Side-chain swaps in a minibinder against a VRR-NUC domain protein

The target was a VRR-NUC domain-containing protein from a marine sediment metagenome, and the binder was a 66-residue miniprotein. No experimental measurements were used, so the structures and binding effects are all computational predictions.

Target sequence: MKESDLKKTVKDYLQIGMNQGKWYYDRLNSGYAFVGTPQHPRRIKLCREGTSDFMVIMGVPVIDQWDNEAPIHRGCLVRLIFLELKSEKGKQRQEQEWFQKDVEEQGAEYFIIHSIEELQEILG

Starting binder sequence: QQGLSFQELMIQIAAEDGEEEFDIMEFIKPLLKAKEDIDKNGNKILIVYIKSKKTGETEPYTFKLQ

Computed backbone of the complex, before any changes:
């Protein structure tokens, strides 16, 4: 499967889950956005080189096991997941490796996926 | 399809702060500390608190999970 085909499949899967309230996702784009007015245009540099293809945010309930009937605290761990899509033989570039290190150091998760099945195992 | 996407929010915040770029790393900790809530219509939402560089005040931003 080509990387572009995988991106379309992953986007559709993430969108379905978001419509069902399972997670929030967005595509992360490098490049620039153009803002301001026609008289005073500006540009804003978007994500840095090496940024993953997608970002997923989902909540994971925390339930204290001695209070399994009702949690005392409303707790929710947030999983922040960055997804880099590669073809079957695709490999991470150096800029993507640095991005992975930086986000993981702050407590986010990062995965390289080659198929929709791998994504389903991660978000499962 | 209500509200801003994360990327649209990042652009709006950078524009309001007068910045020419933003760093996604500045958003990771706020996102990890986000809170789940339920809006007035019963929808699950994610509330993220982001500090404005222009005012220094922390403001809430809402993402719909459903």

The site on the target centred on a largely hydrophobic face formed by strand residues, including Tyr24, Met55, Ile57, Leu80 and Phe82, and by a helix carrying Phe99, Val103 and Gln106. Two binder helices lay against this site, while hydrogen bonds reached the target near Asp26 and along the stretch from Arg42 to Lys45. Each variant carried one swap and was compared with the template, the best design up to that point.

The first variant changed binder Ala34 to Pro, and was flagged for a possible loss of affinity. Alanine, in a loop, had only grazed target Val78. Proline settled against that valine, but binder Leu31 lost contact with target Ile57. The rigid ring may have bent the loop at its neighbour's expense, and the template was kept.

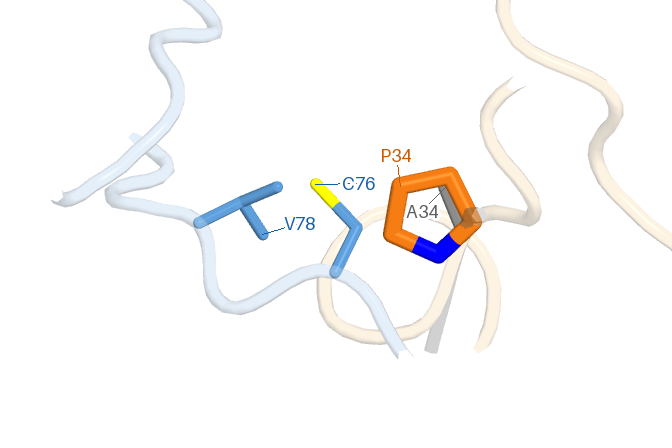
Binder Ala34 to Pro near target Cys76 and Val78, with the old side chain in gray, the new one in orange and target residues in blue. These views use one predicted model apiece and draw its polar contacts as dashes; only those that persist from model to model count as bonds in the text.

Between the template and the Ile28 to His variant, the better predicted binder was the template, by a wide margin. From the second binder helix, isoleucine had rested on target Leu80, Phe82, Val103 and Gln106. Histidine reached Ala108 but gave up Phe82, and binder Phe6 parted from target Leu28. A flat, polar ring was probably a poor substitute for branched hydrocarbon in such greasy surroundings.

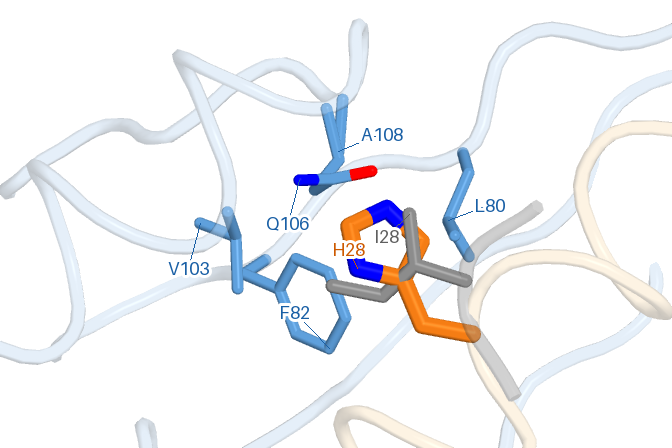
Binder Ile28 to His among target Leu80, Phe82, Val103, Gln106 and Ala108.

Applied to the first binder strand, Asp37 to Glu was predicted to be neutral for binding. Aspartate had formed a salt bridge with target Arg74, whereas the longer glutamate found no lasting partner. The bridge evidently contributed little, as is common for exposed ion pairs that compete with water. Aspartate stayed.

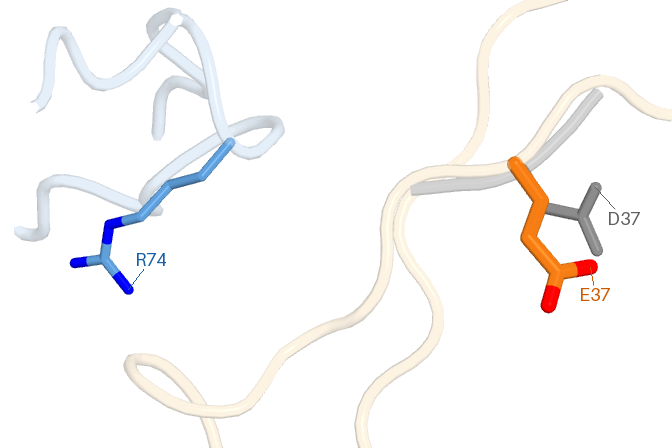
Binder Asp37 to Glu beside target Arg74.

With Glu21 changed to Asp, the binder's affinity was expected to hold steady. Both acidic side chains lay against target Lys45 from a binder loop, so the shorter one preserved the charge and the contact. A new hydrogen bond from binder Lys44 to the backbone of target Gly21 brought no clear advantage, and the swap was not retained.

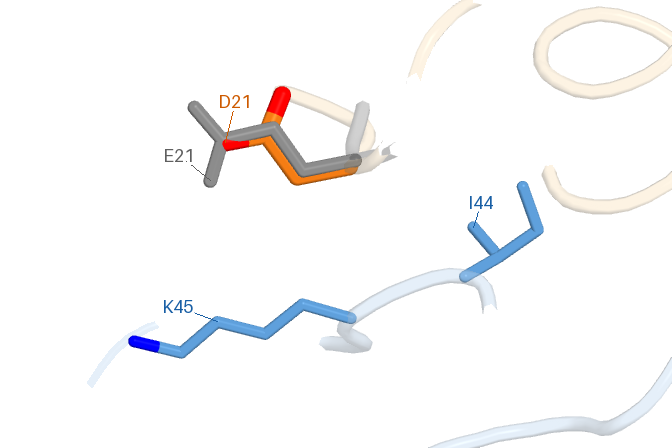
Binder Glu21 to Asp next to target Ile44 and Lys45.

Ser52 to Arg, in the second binder strand, was flagged as a possible gain in affinity. Neither residue made steady contact with the target. Elsewhere, binder Ala15 gained target Val35 and binder Ile24 gained Cys47 and Phe99, while binder Phe6 lost side-chain contact with Asp26 and Leu28, and binder Ala14 with Ile44. These mixed shifts did not explain the gain, which may have been indirect. The variant became the template.

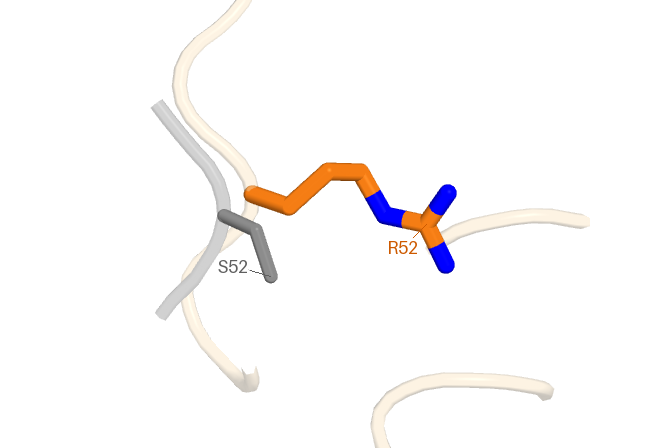
Binder Ser52 to Arg, with no target residue close enough to be drawn.

Of the template and the Ile24 to Tyr variant, the template was predicted to bind far better. This isoleucine in the second binder helix had nestled among target Cys47, Met55, Phe82 and Phe99. Tyrosine exchanged Phe99 for Leu28, while binder Leu31 lost target Met55 and binder Leu46 lost target Tyr24. A new hydrogen bond from the backbone of binder Met25 to target Gln106 did not compensate. The bulky, hydroxyl-tipped ring probably fitted the pocket badly and disturbed the surrounding contacts.

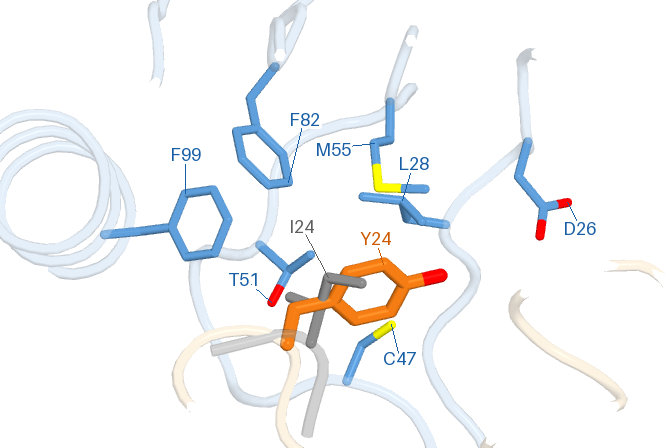
Binder Ile24 to Tyr among target Leu28, Cys47, Met55, Phe82 and Phe99.

In the binder's N-terminal loop, Ser5 to His was predicted to be detrimental to binding. Histidine kept serine's hydrogen bond to target Asp26 and also leaned against that residue. However, binder Ala15 and Ile24 lost the contacts that had arrived with Arg52, while binder Ala14 and Phe22 picked up target Ile44 and Leu46, respectively. The larger side chain may have shifted how the binder sat, and serine was kept.

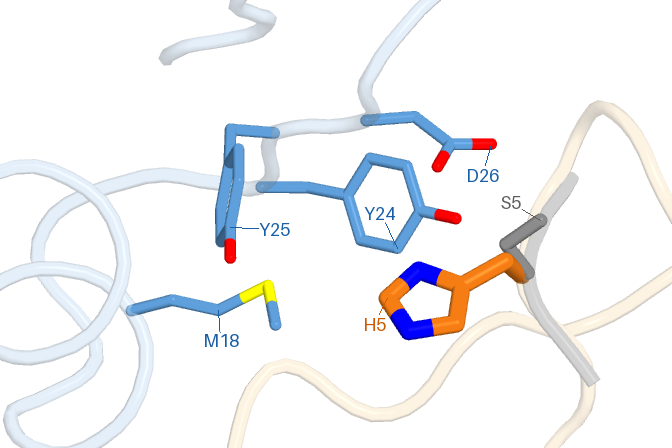
Binder Ser5 to His near target Met18, Tyr24, Tyr25 and Asp26.

When the binder carried Lys29 to Asn, its computed affinity stayed about level. Lysine, in the second helix, had donated a hydrogen bond to the backbone of target Gln106, which the shorter asparagine only brushed. That bond appeared dispensable, and the template was unchanged.

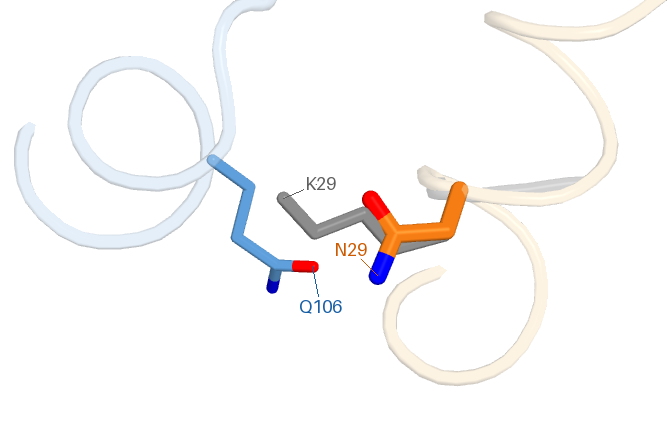
Binder Lys29 to Asn beside target Gln106.

Gly18 to Tyr was flagged as probably making no difference to affinity. Glycine and tyrosine alike made only glancing contact with target Arg42 from this binder loop, so the ring found no real surface to cover. Other contacts came and went, including the loss of the bond between binder Ser5 and target Asp26, with no net benefit. Glycine remained.

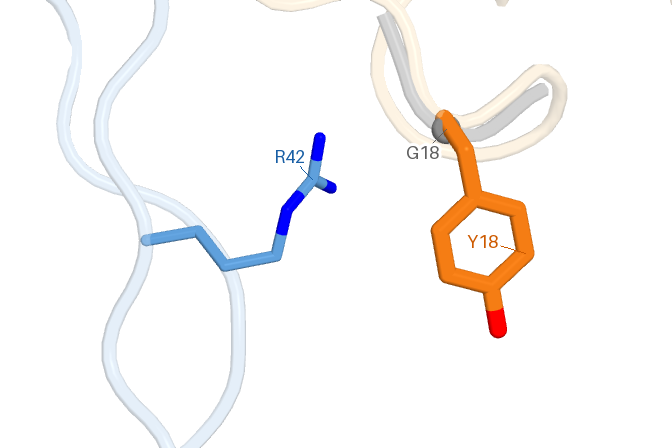
Binder Gly18 to Tyr near target Arg42.

Between the template and the Glu36 to Phe variant, the better predicted binder was the variant. In the template, this glutamate in the first binder strand had hydrogen-bonded to the backbone of target Gly59. Phenylalanine instead lay against target Trp23, Tyr24, Ile57, Met58, Gly59 and Val78. Covering this nonpolar patch with an aromatic ring was probably worth more than a polar bond from a charged group. Binder Gln7 also gained hydrogen bonds to target Arg27 and Asn29, and binder Ala15 moved from target Val35 to Ile44. Phe36 joined Arg52 in the template.

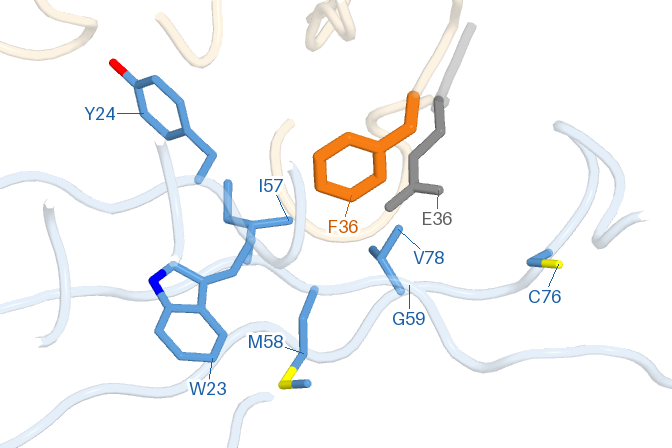
Binder Glu36 to Phe among target Trp23, Tyr24, Ile57, Met58, Gly59 and Val78.

Applied to this new template, Asp37 to Glu was predicted to be neutral once more. By now the binder's aspartate had no steady contact with target Arg74, and glutamate formed none either. With no interaction lost or made, aspartate was left in place.

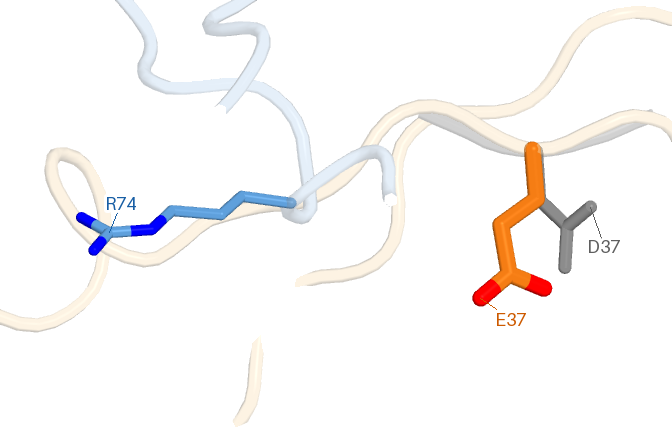
Binder Asp37 to Glu near target Arg74, in the template containing Phe36.

With Asp37 changed to Gln, affinity was again expected to hold steady. The uncharged amide engaged the target no more than the acid had. This suggested that a negative charge at this binder position was unimportant, and the template stood.

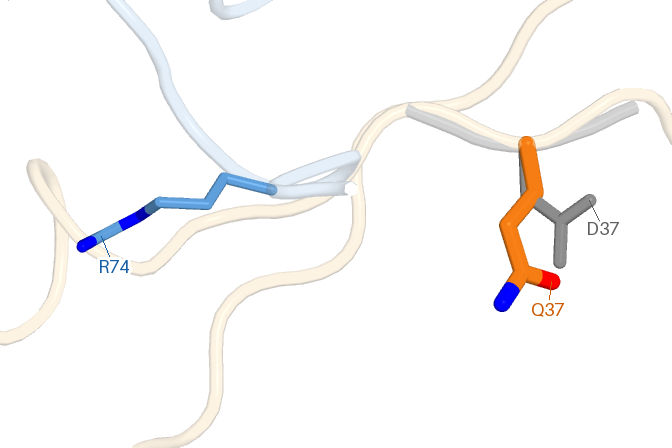
Binder Asp37 to Gln near target Arg74.

Met25 to Leu was flagged as likely to leave affinity unchanged. Methionine, in the second binder helix, had touched target Phe99, Asp102 and Val103. Leucine kept Phe99 and Asp102, traded Val103 for Arg48, and made a hydrogen bond to Gln106 through its backbone. Two hydrophobic side chains of similar size seemed to serve equally well, and methionine was retained.

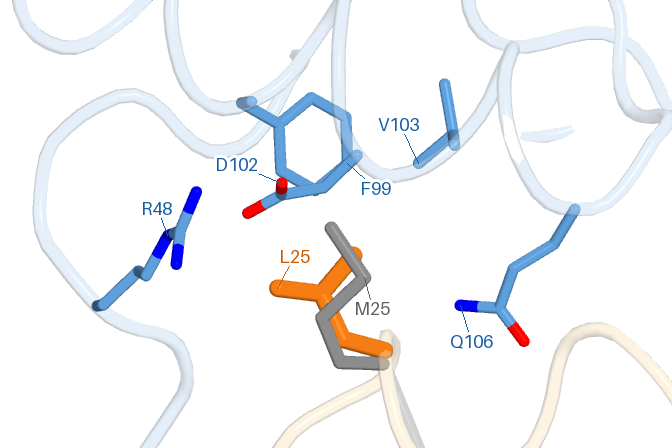
Binder Met25 to Leu among target Arg48, Phe99, Asp102, Val103 and Gln106.

Of the template and the Ala15 to Leu variant, neither was predicted to be the better binder. Alanine, in the first binder helix, had touched target Ile44 and bonded through its backbone to Arg42. Leucine kept both interactions and added side-chain contact with Val35 and Arg42, but binder Ile11 lost target Ala33. The gain and loss may have cancelled, and alanine stayed.

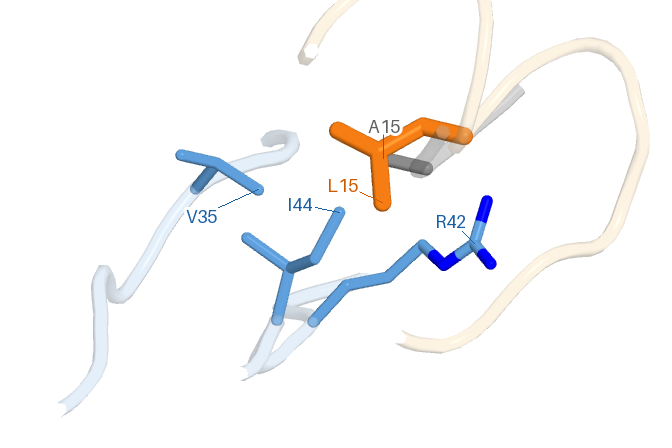
Binder Ala15 to Leu beside target Val35, Arg42 and Ile44.

In the same helix, Ala14 to Ile was predicted to be neutral for binding. Isoleucine reached target Ile44, where alanine had made no steady contact, and binder Ile28 and Leu65 gained target Val103 and Tyr24, respectively. Against this, binder Gln7 lost hydrogen bonds to target Arg27 and Asn29, and binder Ile24 lost Cys47. The extra bulk seemed to redistribute contacts without improving the fit, so it was not adopted.

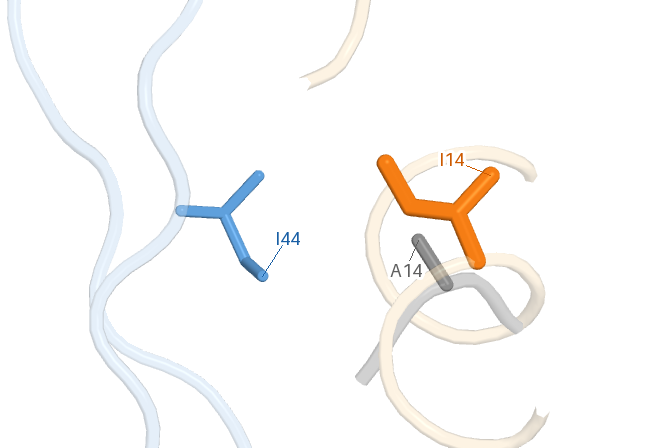
Binder Ala14 to Ile beside target Ile44.

When the binder carried Lys29 to Tyr, its modelled affinity remained about the same. Lysine by now only skimmed target Gln106, and tyrosine did likewise. As the asparagine variant had suggested, this position seemed to contribute little, and lysine was kept.

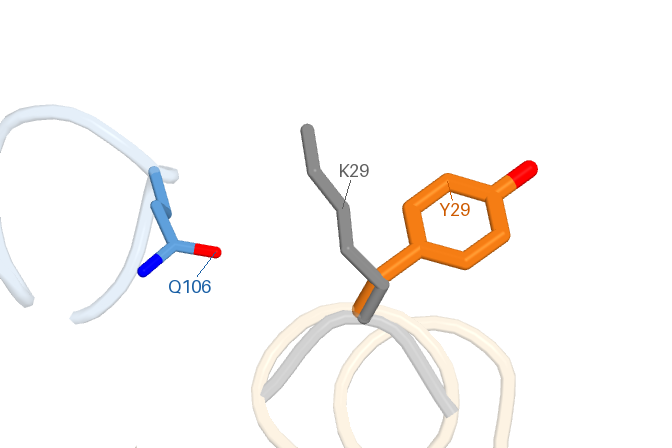
Binder Lys29 to Tyr near target Gln106.

The best design overall therefore combined Ser52 to Arg with Glu36 to Phe. It was predicted to bind far better than the starting design, and its interface was modelled with confidence.

Final binder sequence: QQGLSFQELMIQIAAEDGEEEFDIMEFIKPLLKAKFDIDKNGNKILIVYIKRKKTGETEPYTFKLQ

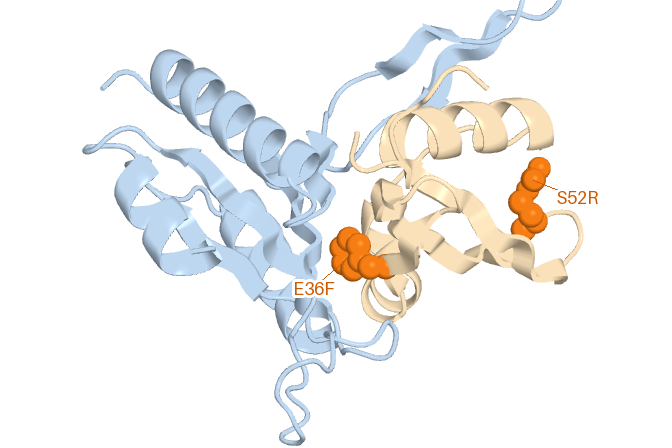
The whole final complex, with the target in pale blue, the binder in pale orange and the side chains that differ from the start as orange spheres.

Taken together, the predictions favored well-fitted hydrophobic side chains on this target's nonpolar face. Binder positions 24 and 28 were best served by isoleucine, the first against target Met55, Phe82 and Phe99 and the second against Leu80 and Phe82. Position 36 favored phenylalanine over glutamate beside target Trp23, Tyr24, Ile57 and Val78, while position 25 accepted methionine or leucine. Binder Phe6, Ile11, Leu31, Leu32 and Leu46 extended this hydrophobic surface, though they were never varied.

Polar anchoring came from binder Ser5, Phe6 and Gln7 near target Asp26, and from the backbone of binder residues 15 to 22 along target Arg42, Lys45 and Cys47. Arginine was favored over serine at binder position 52, for no evident structural reason. The swaps tried at binder positions 14, 15, 18, 21, 29 and 37 made little predicted difference, even when they added contacts or broke a salt bridge. The predictions argued against histidine at binder position 5 and proline at 34, and most strongly against rings bearing polar groups in place of the isoleucines at 24 and 28.